# Mutants of a minibinder against a Pseudomonas PilZ domain-containing protein

Target sequence: MRQFLRHPSELPVELVERKHAFLPKLRLHNISLGGVACNSSKAFRRGTAVELHIPVLGEQARCAGVVAWCRKQADDYLVGITFLDEDSLFRARMVEQVCQIEQYRQQCEEQSGHALPVEEIAQEWVDQHAADFPRFP

Starting binder sequence: QSPSEEEIKRLQSLSKEYSKGLAEYIKILSKGRISEDDEEQMEELFEEMVEIGKEIYKVYRKLQ

Modelled complex:
Amino acid sequence: MRQFLRHPSELPVELVERKHAFLPKLRLHNISLGGVACNSSKAFRRGTAVELHIPVLGEQARCAGVVAWCRKQADDYLVGITFLDEDSLFRARMVEQVCQIEQYRQQCEEQSGHALPVEEIAQEWVDQHAADFPRFP
Amino acid sequence: QSPSEEEIKRLQSLSKEYSKGLAEYIKILSKGRISEDDEEQMEELFEEMVEIGKEIYKVYRKLQ
Repeated sequence: MRQFLRHPSELPVELVERKHAFLPKLRLHNISLGGVACNSSKAFRRGTAVELHIPVLGEQARCAGVVAWCRKQADDYLVGITFLDEDSLFRARMVEQVCQIEQYRQQCEEQSGHALPVEEIAQEWVDQHAADFPRFP
Repeated sequence: QSPSEEEIKRLQSLSKEYSKGLAEYIKILSKGRISEDDEEQMEELFEEMVEIGKEIYKVYRKLQ
């Protein structure tokens, strides 16, 4: 079991190309308007079958998707992923949300100078993003 | 299209459950060292929250 964190936040995620996946025609028909974005050390071509892996949850916590876009940034890439089924989409969105809430919590603690209850921060974040939170294109 | 009061209460209740789950998940990760029991708890929370998120989506789509 791996213990290392790979994402800038406290939550490790990996984005891996699915080499044996045969989804080229399905990718074109299953790309949705909604998805998630994550940072990657390498570029991915649009249409590449990928898997978002959350190592801390084990090998079974995998989210299959397709690269919708990839943008170069200063030191890495920002990769947009759309998902082939509702379960994968919600798994990937949850991972993203946990990362965003942790970042928001750190910012709030920096500004206030004291630790804030995670429950209050998570509720505040969810309330602020309620309209976007459950979107599935 | 105004949502009913029951639909609003349902969405608010689901949102609170989801926020509580996120907070619990983050608390476990903040421990620094994650035991085997912690990993099982996080996996259980993750599965539970995915289902809650799907329910929120269902209610939200119904209101549109």

All complexes were modelled, and every binding outcome is a prediction drawn from those models, not a measurement.

## M42I + Y57F

The first mutant changed two helix 2 residues of the starting binder, which could not be placed reliably on the target. It ranked about the same, and the starting design remained the current lead. Neither conservative substitution settled the binding mode, so no contacts could be assigned.

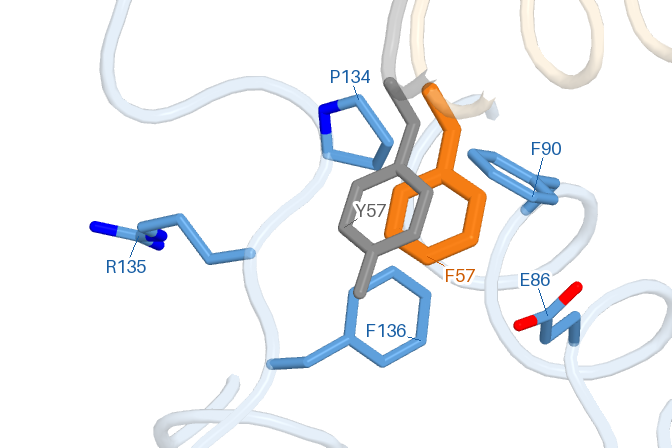
Y57F near target F90, P134 and F136, with the old side chain gray, the new one orange and target residues blue. The close-ups each come from a single predicted structure, whose polar contacts are dashed; the discussion ignores those that don't recur across predictions.

## F46H + Y57H

Histidines replaced two aromatic residues of helix 2, whose contacts were still undefined. This mutant ranked better and became the current lead. The binder now had a defined position, with H46 hydrogen-bonded to target D87 and resting against R91 and M94, while H57 grazed target F133, P134 and F136. The polar contact may have helped orient the helix, although neither mutation was tested alone.

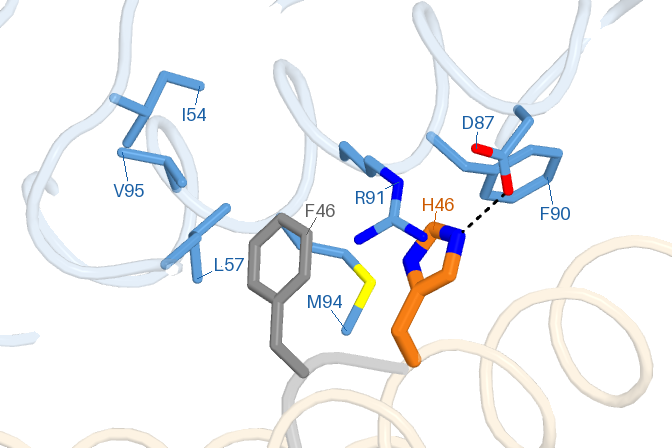
F46H with target D87, F90, R91 and M94.

## Y18F + V50T

Binder Y18, in helix 1, lay against target Q97 and F133 and hydrogen-bonded to Q97. V50, in helix 2, contacted target F90. The mutant ranked far worse than the current lead and had no dependable pose. One mutation removed a hydroxyl and the other put one beside an aromatic ring, but their effects could not be separated.

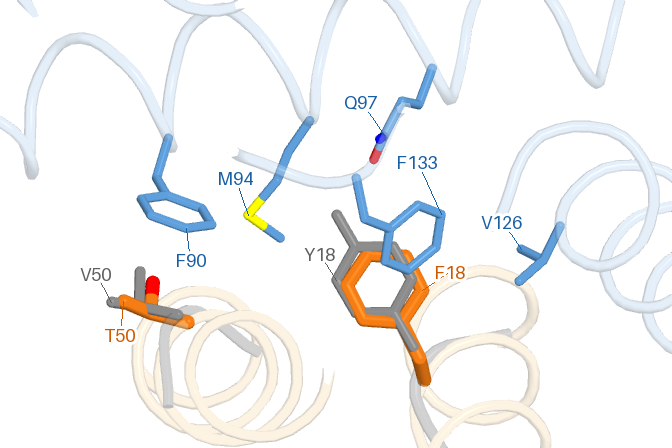
Y18F + V50T laid onto the earlier design's pose, with target F90, Q97 and F133.

## L22N

Binder L22 projected from helix 1 toward target Q97 and I101. With asparagine there, the design ranked worse and its placement became uncertain. An amide probably suited this largely nonpolar surface poorly, since burying it costs hydrogen bonds to water.

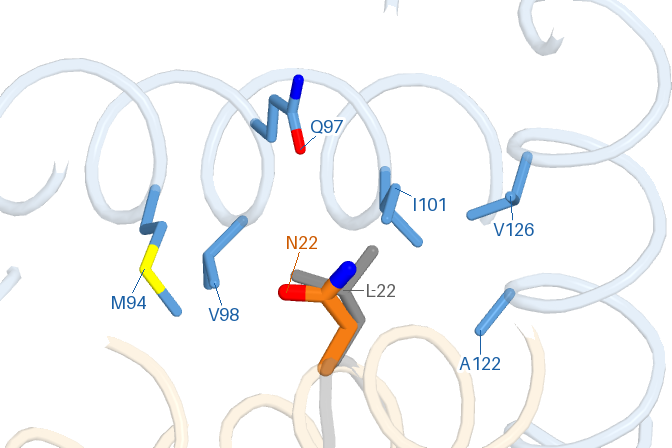
L22N with target M94, Q97, V98 and I101.

## L29I

Further along helix 1, binder L29 touched target V56. The isoleucine mutant ranked level with the current lead and was not retained. I29 made the same contact, suggesting that this site accepted either shape of aliphatic side chain.

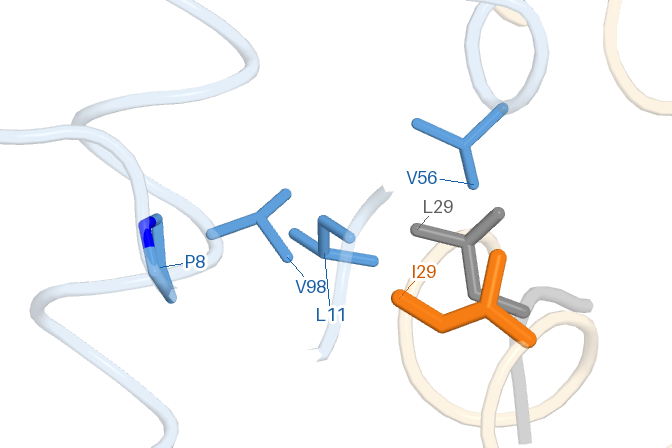
L29I with target L11, V56 and V98.

## L22G

This mutation removed the binder side chain that met target Q97 and I101. The result ranked worse, with no reliable binding mode. Glycine offers no side chain for packing and can loosen a helix. Together with L22N, it suggested a need for hydrophobic bulk here.

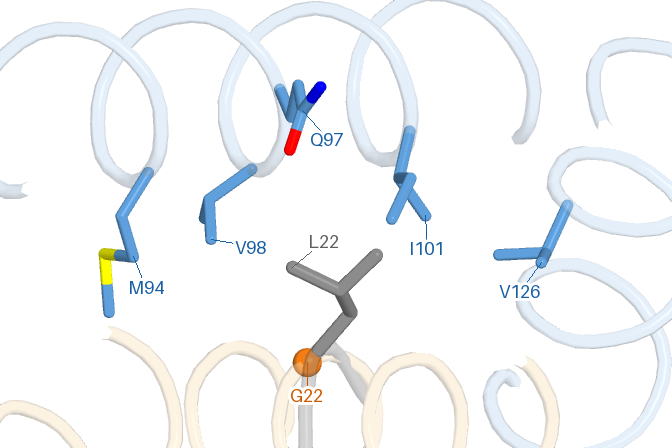
L22G with target Q97, V98 and I101.

## A23E + V50I

Binder A23, in helix 1, sat against target V118 and E119, and V50 against F90. The pair ranked worse than the current lead, and the model no longer placed the binder with confidence. Glutamate could have been repelled by target E119, or isoleucine could have crowded F90.

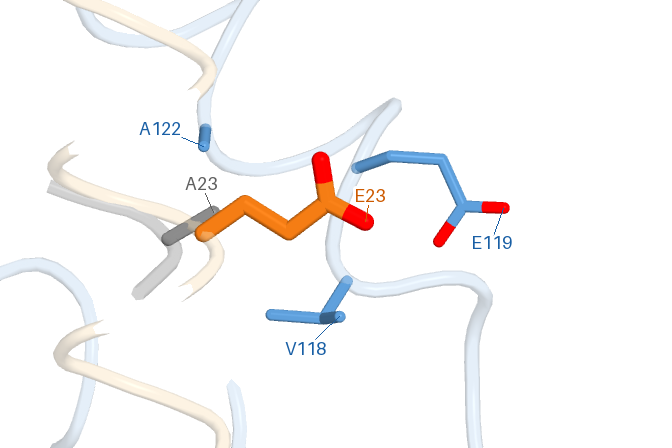
A23E with target V118, E119 and A122.

## M49N

Binder M49, in helix 2, rested on target M94. The mutant ranked better and took over as the current lead. N49 still touched M94, and other contacts changed: binder L22 reached M94, H46 hydrogen-bonded to the backbone of target R91, and E47 formed a salt bridge with R91. Binder L29 lost target V56. The shorter side chain may have let its neighbours settle more closely around M94.

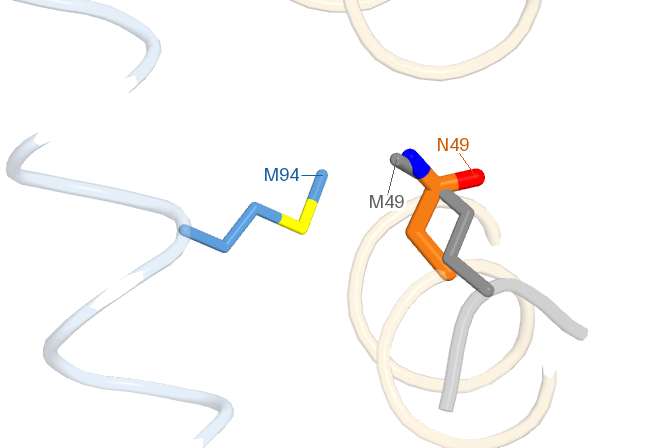
M49N with target M94.

## Y18S + K54E

Binder Y18 retained its hydrogen bond to target Q97 and its packing with Q97 and F133. K54, in helix 2, lay along target E86 and F90 and formed a salt bridge with D87. Changing both gave a design that ranked far worse and lacked a settled pose. Serine gave up the aromatic ring, while glutamate faced an acidic patch with a like charge. Either could have been responsible.

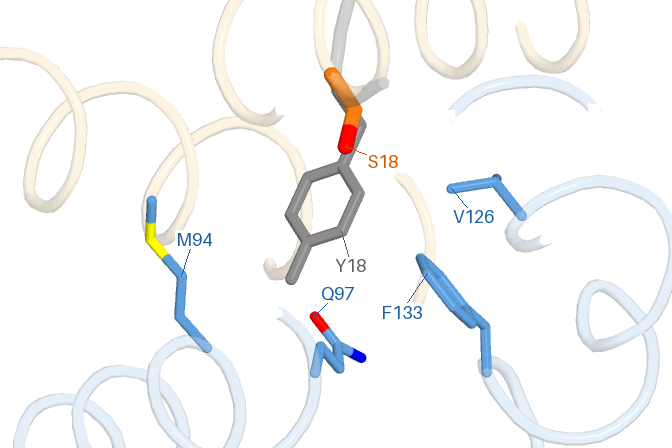
Y18S laid onto the earlier design's pose, with target Q97, V126 and F133.

## Y25R + V50L

Binder Y25, in helix 1, nestled among target L57, M94 and V98, while V50 contacted F90 and R91. This mutant ranked far below the current lead, and its position on the target was unresolved. Arginine plausibly brought an unpaired charge into a hydrophobic site, though the larger leucine may also have fitted badly.

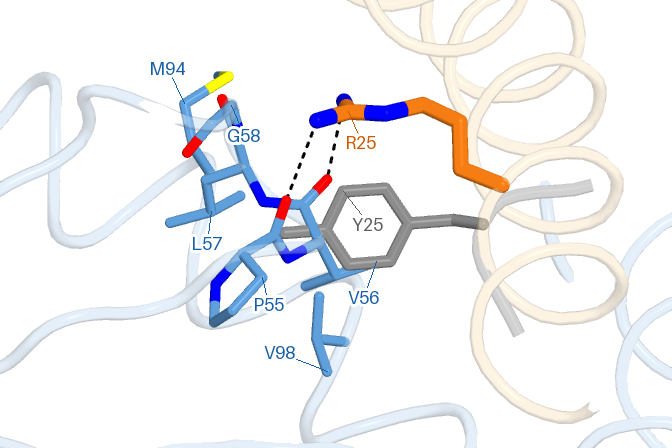
Y25R with target L57, M94 and V98.

## L22V + V50T

Binder L22 touched target M94 and I101, and V50 touched F90 and R91. The mutant ranked worse. Its pose shifted, leaving V22 against target V98 and I101, and T50 against F90 alone. Binder S15 gained a hydrogen bond to target D127 and S19 reached A122, but K27 lost target E119, and H46 lost both L57 and its bond to the R91 backbone. A shorter residue at 22 or a more polar one at 50 may have seated the helices less well.

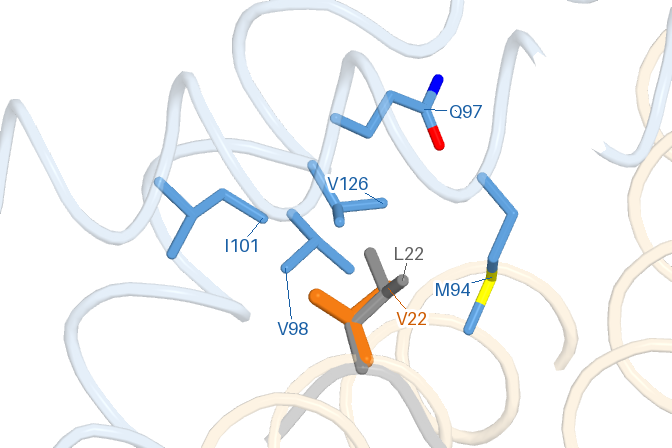
L22V with target M94, V98 and I101.

## L29Q

In the current lead, binder L29 contacted target F4. Glutamine at this position ranked far worse and left no trustworthy pose. Because isoleucine had been tolerated in an earlier background, hydrophobic character probably mattered more than exact shape.

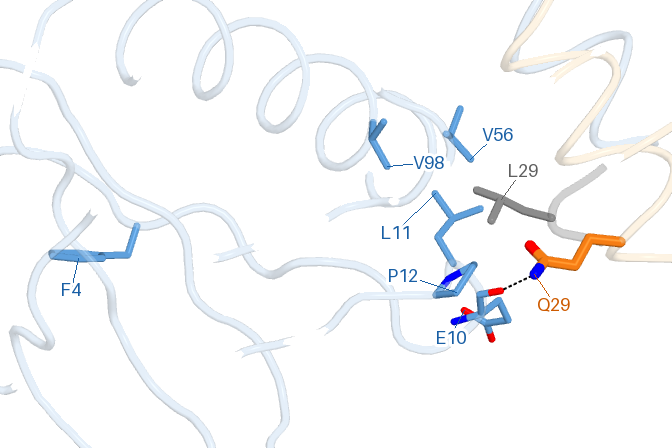
L29Q with target F4, L11 and V56.

## Y18W + M42E + E43R

Binder Y18 engaged target Q97 and F133 as before. In helix 2, M42 only brushed target V56, and E43 formed a salt bridge with R91. The triple mutant ranked far worse and could not be positioned reliably. Possible causes included the bulk of tryptophan, a new charge near V56, and repulsion between binder R43 and target R91.

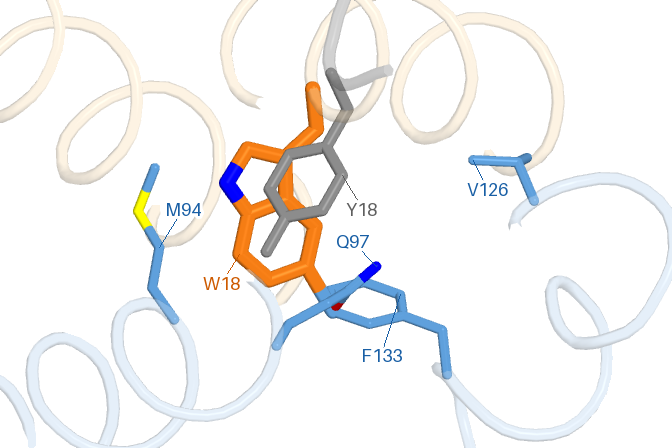
Y18W with target M94, Q97 and F133.

## E43I + E47K

Binder E43 and E47, one turn apart on helix 2, both formed salt bridges with target R91. Replacing them produced a mutant that ranked worse. I43 found target L57, whereas K47 made no persistent contact. The hydrophobic gain apparently did not make up for losing both acidic partners of R91 and placing a positive charge nearby.

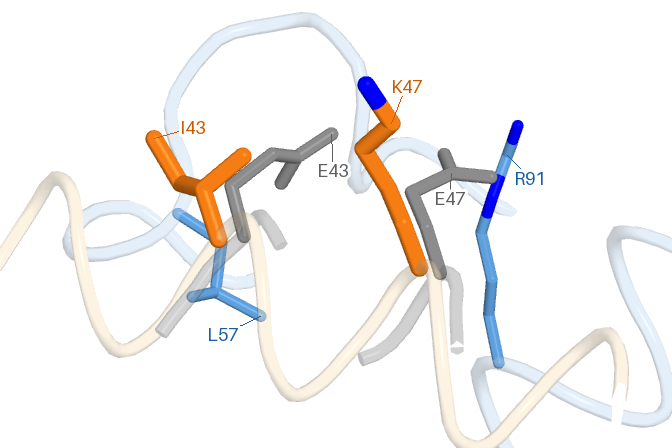
E43I + E47K with target L57 and R91.

## S15T + E47D

Binder S15, in helix 1, made only glancing contact with target Q123 and V126, and E47 paired with R91. The mutant ranked better, and both mutations were carried forward. T15 rested against target V126, and D47 preserved the salt bridge. The added methyl group may have improved packing, or the shorter acid may have held R91 more favorably.

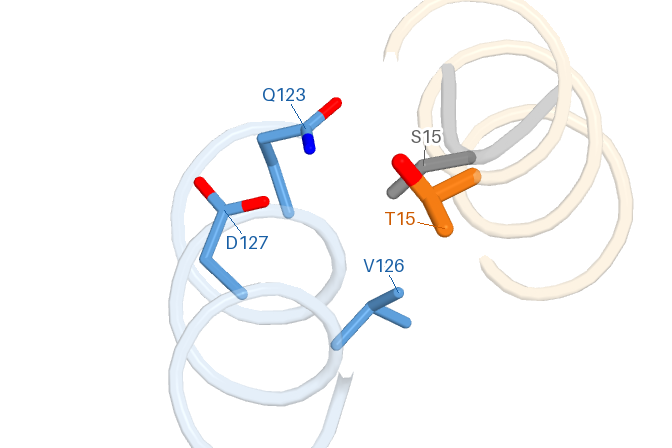
S15T with target Q123, V126 and D127.

## Y18F + E43A + H46F

Binder Y18 still hydrogen-bonded to target Q97 and lay against Q97 and F133, while E43 no longer had a consistent partner. H46 contacted target R91 and M94 and hydrogen-bonded to the R91 backbone. This combination ranked better and became the current lead.

F18 kept the ring contacts, and A43 met target Q60. F46, a return to the starting residue, spanned target Q60, A61, R91, M94 and V95. Binder Y25 gained a hydrogen bond to the target L57 backbone, L29 moved from target L11 to L57, and D47 reached Q60. Broader packing probably outweighed the lost hydrogen bonds, although no single mutation could be credited. The Y18 hydroxyl was dispensable in this background, which cast suspicion on V50T in the earlier Y18F + V50T mutant.

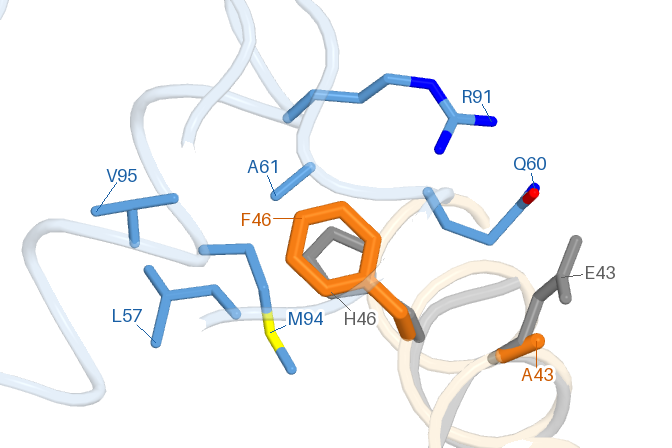
H46F + E43A with target Q60, A61, R91, M94 and V95.

## K54M

Binder K54 lay against target D87 and F90 and formed a salt bridge with D87. The methionine mutant ranked far worse. M54 touched target E86 and F90 but could not form the ion pair. Binder D47 lost target Q60, and H57 lost a hydrogen bond to the P134 backbone. Binder L22 gained target Q97, and E51 moved away from the like-charged D87. Since methionine roughly preserves lysine's length, the missing positive charge was the likely cause.

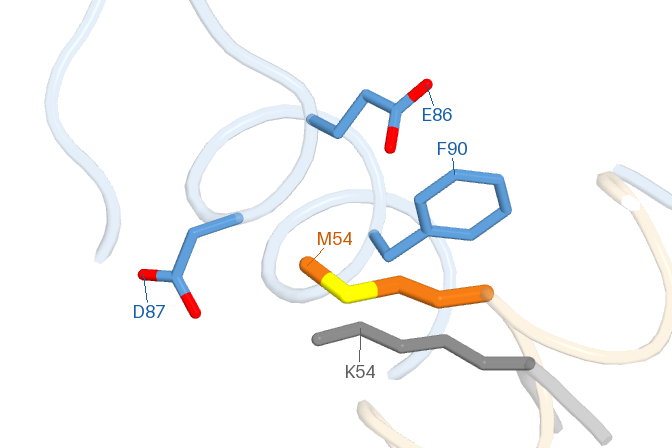
K54M with target E86, D87 and F90.

## S19G + A23V

Binder S19, in helix 1, contacted target A122, Q123 and V126 and hydrogen-bonded to Q123. A23 sat against target V118 and E119. The mutant ranked better and replaced the current lead. G19 only skimmed target V126 and F133, while V23 took up A122 and Q123. Binder L11, T15 and L22 gained target P134, F133 and Q97, respectively. T15 lost target V126, and binder I26 and K27 lost V118. Removing bulk at one turn and adding it at the next may have reseated helix 1.

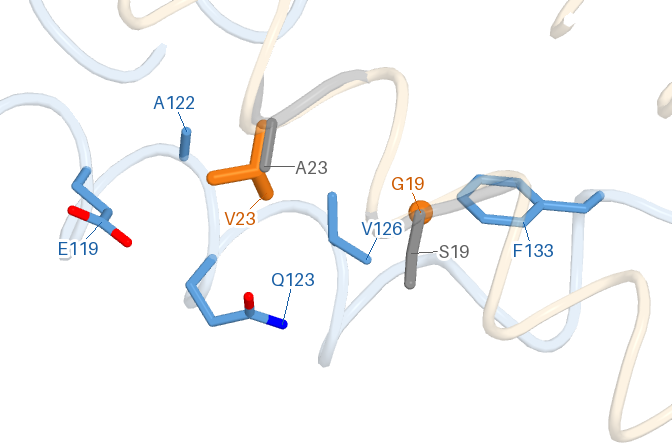
S19G + A23V with target A122, Q123, V126 and F133, the old binder laid onto the new pose.

## Final design and target preferences

The S19G + A23V mutant was the best design overall. It ranked far better than the start and had a confidently predicted interface. Its net mutations were S15T + Y18F + S19G + A23V + E43A + E47D + M49N + Y57H.

Final binder sequence: QSPSEEEIKRLQSLTKEFGKGLVEYIKILSKGRISEDDEEQMAELFDENVEIGKEIHKVYRKLQ

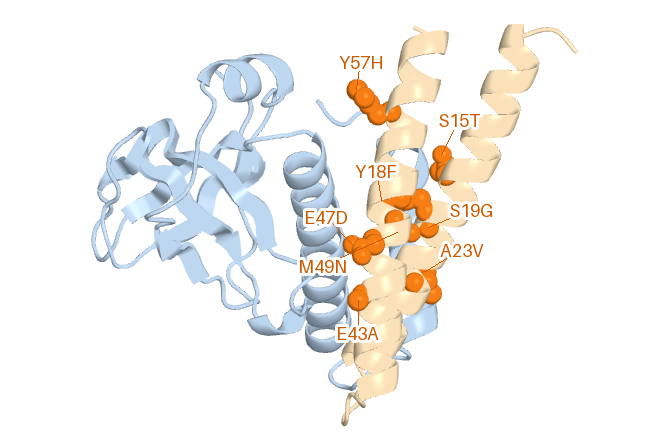
The final complex, with the target pale blue, the binder pale orange and side chains that differ from the start as orange spheres.

The predictions favored hydrophobic coverage of the target helix carrying F90, M94, V98 and I101. On binder helix 1, this meant an aromatic ring at 18 against target Q97 and F133, leucine at 22 against M94 and I101, tyrosine at 25 among L57, M94 and V98, and an aliphatic residue at 29. Binder I26 extended this surface without being tested. Threonine at 15, glycine at 19 and valine at 23 suited the target surface from A122 to F133, although each arrived with another mutation.

On helix 2, the models favored phenylalanine at 46, with alanine at 43, beside target Q60, and asparagine over methionine at 49 beside M94. Valine at 50 covered target F90 and R91, and every mutant replacing it ranked worse, though none changed it alone. Binder H57 lay against target F90, F136 and P137. Two charge pairs flanked this packing: an acid at binder 47 for target R91, and lysine at 54 for target D87.

The clearest changes to avoid for predicted binding were asparagine or glycine at 22, glutamine at 29 and loss of the positive charge at 54. Combined mutants argued less directly against serine or tryptophan at 18, arginine at 25, an acid at 23 near target E119, and positive charges facing target R91.